Mutating a nanobody against a B12-binding domain

The nanobody covers a mostly helical surface of its target, a bacterial B12-binding domain-containing protein. Exposed leucine, valine and methionine side chains lie there among glutamates and lysines, so the binder meets both nonpolar and charged groups.

Target sequence: MSVEKVRVLIGRFTLDGHDRGIFTVMNALKKAGMEVIYVHFNNPLEIVNSAIQEGVDVIGLTSSMGEHLLECSVLMEELRKSELDIPVIVGGVIPTSDLPKLTEMGIKKVFGPGSKPEEAVSFISQISLKNRQTRKG

Starting nanobody sequence: QVQLQESGGGLVQAGGSLRLSCAASAALSDFPMVGWYRQAPGKERAAAAAAWDDGTTTAADSVKGRFTISRDNAKNTVYLQMNSLKPEDTAVYYCAALDRRRRGVFYWGQGTQVTVSS

Computed backbone of the complex, before any changes:
Amino acid sequence: MSVEKVRVLIGRFTLDGHDRGIFTVMNALKKAGMEVIYVHFNNPLEIVNSAIQEGVDVIGLTSSMGEHLLECSVLMEELRKSELDIPVIVGGVIPTSDLPKLTEMGIKKVFGPGSKPEEAVSFISQISLKNRQTRKG
Amino acid sequence: QVQLQESGGGLVQAGGSLRLSCAASAALSDFPMVGWYRQAPGKERAAAAAAWDDGTTTAADSVKGRFTISRDNAKNTVYLQMNSLKPEDTAVYYCAALDRRRRGVFYWGQGTQVTVSS
Repeated sequence: MSVEKVRVLIGRFTLDGHDRGIFTVMNALKKAGMEVIYVHFNNPLEIVNSAIQEGVDVIGLTSSMGEHLLECSVLMEELRKSELDIPVIVGGVIPTSDLPKLTEMGIKKVFGPGSKPEEAVSFISQISLKNRQTRKG
Repeated sequence: QVQLQESGGGLVQAGGSLRLSCAASAALSDFPMVGWYRQAPGKERAAAAAAWDDGTTTAADSVKGRFTISRDNAKNTVYLQMNSLKPEDTAVYYCAALDRRRRGVFYWGQGTQVTVSS
């Protein structure tokens, strides 16, 4: 059985009018040999459906506005309902006080404004390999 | 096992107000977050408002300024005050609470119908 590339779904809320830095992260992921699927979405269920259709290893959310807590709460419940054990990470302008709230909901990692793209590459690589091993037992 | 029971739904005219209640079978301090979610006909469930154990609240942009979430810890009850109601607020409203010990696990109520007529 051949080793498939890590597949990353990057989701962006369409209400967010500016998309700074996400293409730098996406390029770094591609340079690391990953497949990147980029989705603009209006609701979290669209992300879940894309994750199923594409068979992704990791879901990354980008947010520059204050609805990340509410949107993440819906996404995580939809993943649980669909019995999907896909790690979710969040990047963007995230207040420090929101980090424990995101962790309580099951978000695996948050990358704030000062994070380097290679930090995301390293984390996504590690969590993807771990999850593939866990799913096989 | 935590139980949540919503009440206070009903039919109301556009521009009116309604207050939803959610009674919890456990102390509200046991939950990092309690919130109100809604599912309109033909739509996916969306978050309306949340109250966190650090005292902060969040509300969806679509209801900001009109809906206010609050807690009464003495009564183990979460409220959603809904003002300036619009027909698009018509939905089944669900109370939810985030479990402190199991990350990402929510308890849900059975829901209460809110119908806003023009």

Residues are numbered sequentially along each chain, not by an antibody scheme. The structures and binding effects that follow may be plausible, but all are computed and none is measured.

At the start, the binder's framework lies against target residues L45, E67, L70, S73, V74 and E77. Its CDR loops reach L69, L70, S73, K101, T103, E104 and M105 of the target. Each variant adds one mutation to the running best, which is initially the starting design.

1. Relative to the running best, D54T is predicted to make the nanobody a far poorer binder. D54, in CDR2, forms a salt bridge with target K101. Threonine can hydrogen bond but has no charge to pair with lysine, and the variant has no reliable modelled pose. Loss of the ion pair is a likely cause, and D54 stays.

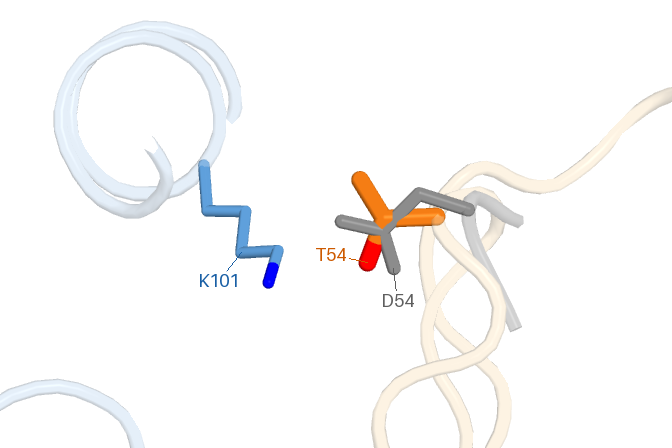
D54T near K101, laid onto the earlier pose, with the old side chain gray, the new one orange and target residues blue. Here and below, any dashes link polar atoms that lie close in one sampled model; the description keeps to bonds found in a majority of the models.

2. At the same position, D54Y greatly decreases the computed affinity. Tyrosine removes the charge that faces target K101 and puts a bulky ring where a short side chain sat. No dependable complex emerges, so the effects of charge and size cannot be separated.

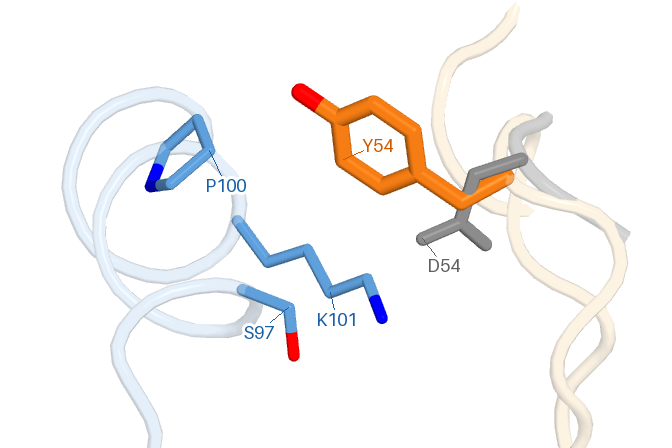
D54Y laid onto the earlier pose, with target S97, P100 and K101.

3. Here R103I is examined, and predicted binding is diminished by it. In CDR3, R103 packs against target T103 and E104, whereas isoleucine touches only E104. The shorter, branched side chain seems to lack the reach to cover both, and it also gives up a positive charge beside an acidic residue. Arginine is retained.

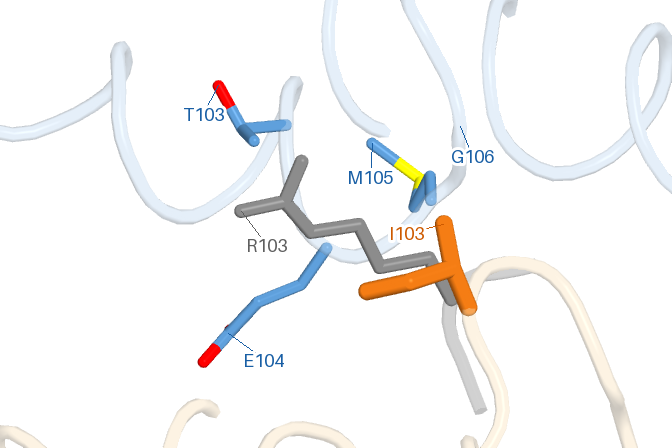
R103I with target T103, E104, M105 and G106.

4. Under W52F, modelled binding is better. W52 of CDR2 rests on target L69, K101 and M105, and phenylalanine keeps all three contacts. Binder M33 also gains a contact with M105. The smaller, wholly nonpolar ring may fit this patch more closely and let its neighbor settle against the target. This variant becomes the running best.

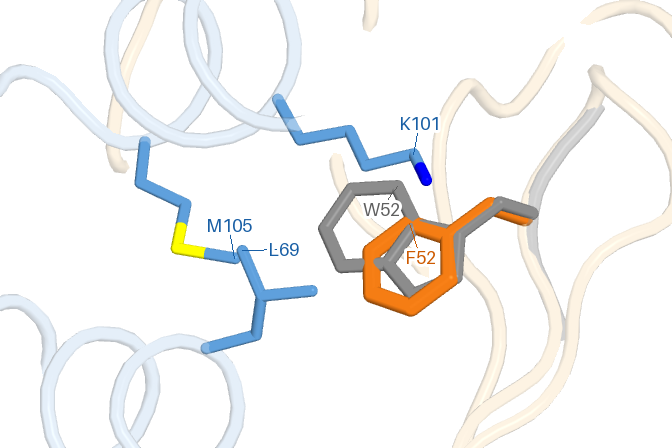
W52F with target L69, K101 and M105.

5. Once D54N is introduced, the nanobody is expected to be a much weaker binder, and its placement on the target becomes uncertain. Asparagine is nearly the same size and shape as aspartate but cannot form the salt bridge with target K101. Together with the threonine and tyrosine variants, it points to negative charge as what matters at position 54.

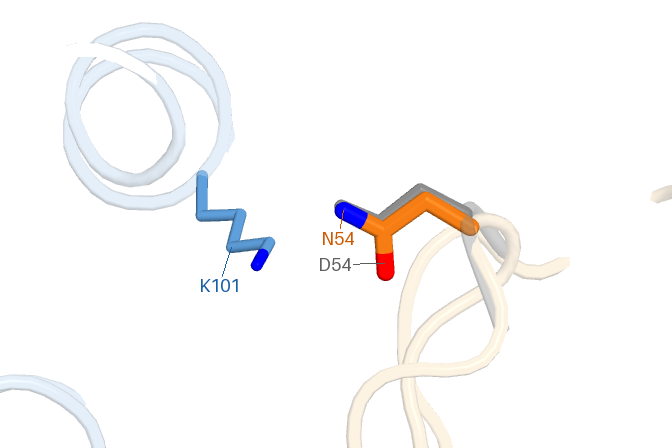
D54N laid onto the earlier pose, with target K101.

6. The predicted effect of F52Y on binding is strongly unfavorable. Tyrosine adds only a hydroxyl to the ring that sits on target L69, K101 and M105, yet the variant finds no convincing pose. Perhaps the hydroxyl is crowded, or is buried without a hydrogen-bond partner. F52 remains.

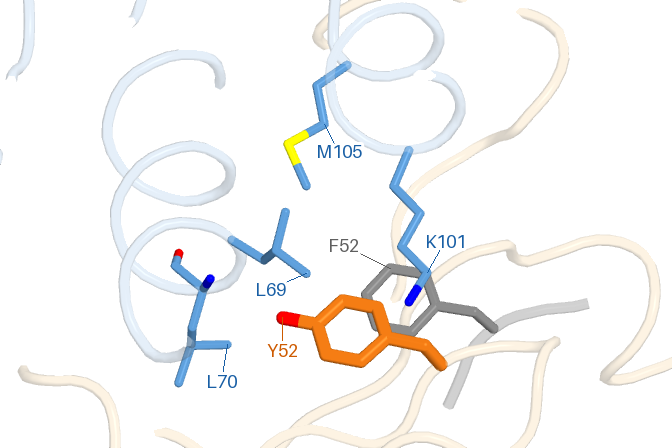
F52Y with target L69, L70, K101 and M105.

7. Compared with the running best, F106Y gives a far poorer binder in the model. F106, in CDR3, packs against target S73. Tyrosine keeps that contact and adds one with E77, but binder M33 loses touch with target M105. The hydroxyl may shift the neighboring packing, although these small changes do not fully explain so large a drop. An added contact is not necessarily a gain, and F106 is kept.

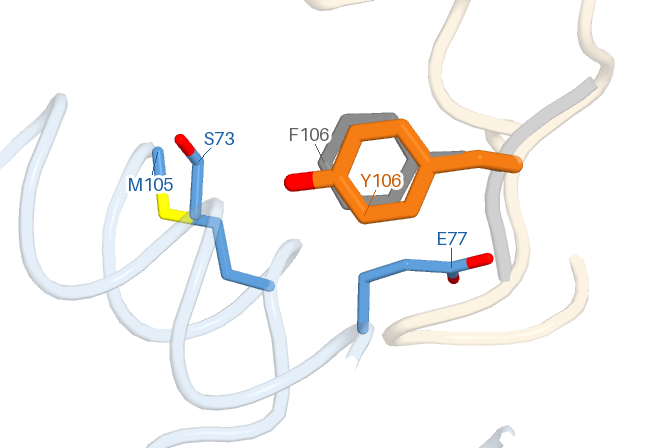
F106Y with target S73, E77 and M105.

8. Within CDR3, the R100Y change sharply decreases the predicted affinity. R100 only grazes target E104, yet with tyrosine in its place the binder cannot be positioned with confidence. So light a contact does not explain the result. Arginine may contribute a longer-range attraction to the glutamate or help to shape the loop.

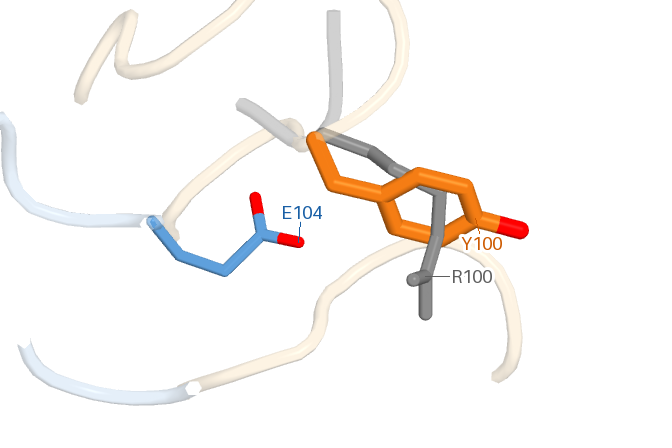
R100Y laid onto the earlier pose, with target E104.

9. Next R100I is examined, and computed binding is greatly diminished. Isoleucine replaces the flexible, charged side chain at the edge of target E104 with a branched hydrocarbon, and again no trustworthy pose results. Aromatic and aliphatic replacements fare alike, which suggests that the loss of arginine itself matters. R100 stays.

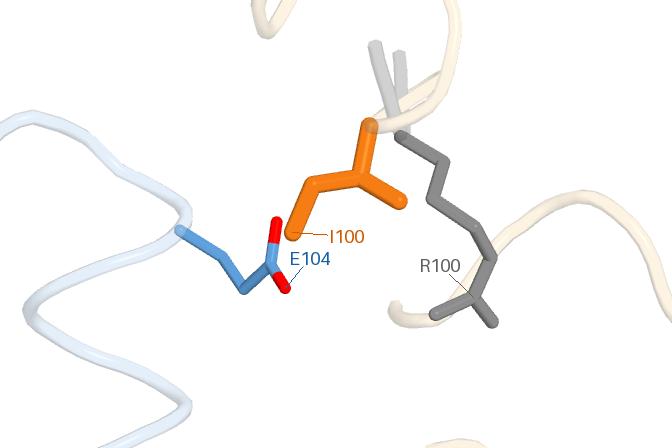
R100I laid onto the earlier pose, with target E104.

10. Under F52I, predicted binding is much worse. Isoleucine is nonpolar, like phenylalanine, but has no flat ring to spread across target L69, K101 and M105. The modelled complex is unreliable, and the inference is that this site needs a particular shape as well as hydrophobicity.

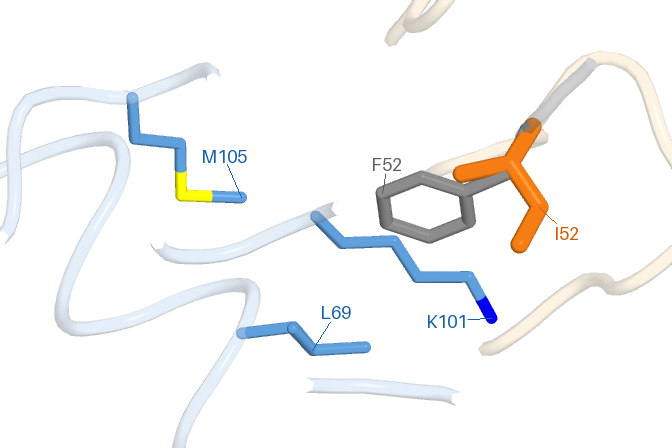
F52I with target L69, K101 and M105.

11. With A50R in place, the nanobody becomes a far weaker binder by prediction. A50, in CDR2, makes only glancing contact with target L70, and the arginine variant has no well-defined pose. A light contact need not mean spare room: a long, charged side chain probably cannot be housed against this leucine. Alanine is retained.

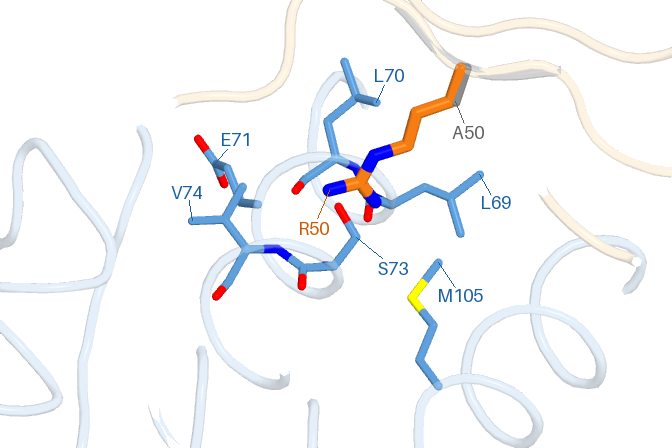
A50R laid onto the earlier pose, with target L69, L70, E71, S73, V74 and M105.

12. For M33L, the computed effect on binding is very unfavorable. M33, in CDR1, packs against target S73 and M105. Leucine is similar in size and also nonpolar, but it yields no credible complex. Its branched side chain may be unable to follow the path that the slender, flexible methionine takes, so M33 stays.

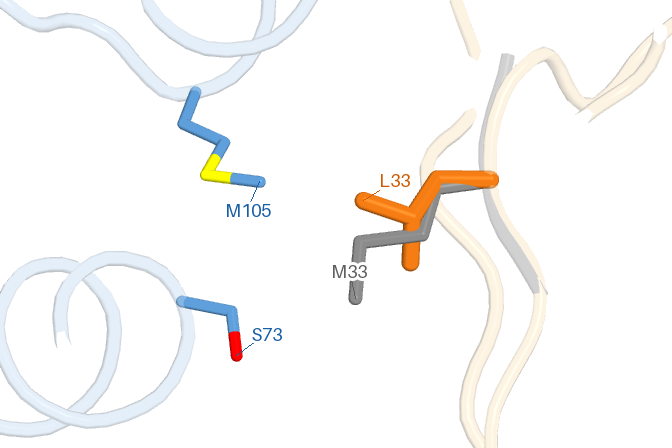
M33L laid onto the earlier pose, with target S73 and M105.

13. Relative to the running best, T56D makes the nanobody a better predicted binder. T56, in CDR2, hydrogen bonds to target K101. Aspartate turns this into a salt bridge, so that binder D54 and D56 both pair with the same lysine. The new carboxylate also lies near target D98, a like charge, but the attraction appears to outweigh the repulsion. The running best now carries W52F and T56D.

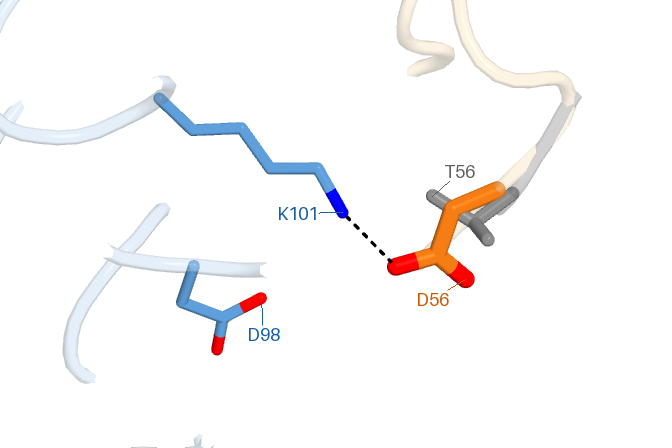
T56D with target D98 and K101.

14. In this background, F52V greatly lowers the expected affinity. Valine is smaller still than isoleucine and probably cannot span target L69, K101 and M105 as the ring does. Even with both aspartates available to the lysine, the pose is in doubt. Phenylalanine is kept.

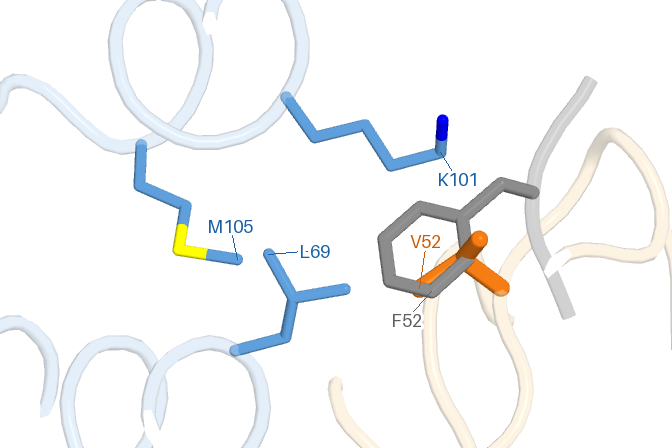
F52V with target L69, K101 and M105.

15. When R100S is examined, predicted binding is diminished. Serine, like arginine, only brushes target E104, so the contacts do not account for the difference. The loss is milder than with tyrosine or isoleucine, perhaps because a small polar residue suits the loop better, although those variants lacked D56. All three remove a positive charge near the glutamate, and R100 remains.

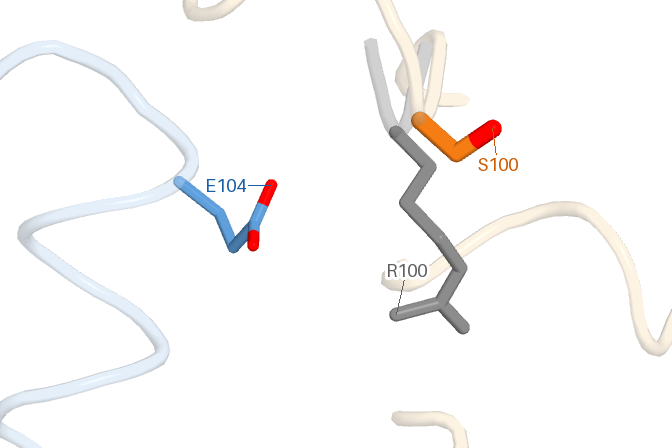
R100S with target E104.

16. Under F106D, modelled binding is far worse. In the running best, F106 lies against both S73 and E77 of the target. Aspartate removes the ring and would bring a negative charge close to E77, and the variant has no secure pose. Lost packing and repulsion may both contribute, and the mutation is not carried forward.

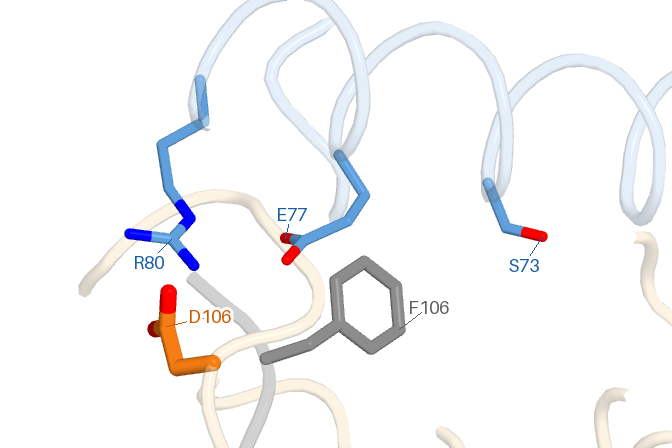
F106D laid onto the earlier pose, with target S73, E77 and R80.

The best design overall carries W52F and T56D. It is predicted to bind far better than the starting nanobody, and its modelled interface is of moderate confidence.

Final nanobody sequence: QVQLQESGGGLVQAGGSLRLSCAASAALSDFPMVGWYRQAPGKERAAAAAAFDDGDTTAADSVKGRFTISRDNAKNTVYLQMNSLKPEDTAVYYCAALDRRRRGVFYWGQGTQVTVSS

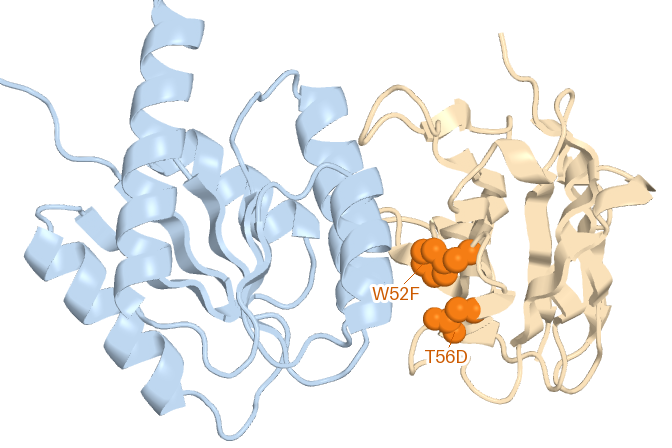
The whole final complex, with the target pale blue, the binder pale orange and the side chains that differ from the start as orange spheres.

The predictions favor a binder that surrounds target K101 with negative charge and fits closely over L69 and M105. Aspartates at binder positions 54 and 56 supply the charge. Phenylalanine at 52 covers the nonpolar patch better than tryptophan, with methionine at 33 alongside. Position 50 does better with alanine than arginine beside target L70. In CDR3, the models prefer phenylalanine at 106 against target S73 and E77, and arginines at 100 and 103 near target E104.

Other contacts support the final model but are untested by mutation. Binder Y37 and W108 hydrogen bond to target S73 and E77 respectively, binder R45 pairs with target E78, and the backbone of binder G104 bonds to that of target E104 and M105.

The changes to avoid, on these predictions, are a neutral residue at binder position 54, a branched aliphatic side chain at 33 or 52, a hydroxyl on either phenylalanine ring, a long charged side chain at 50, an acid at 106, and the loss of arginine at 100 or 103. Even conservative mutations can be costly on this surface, where the models reward exact shape and well-placed charge.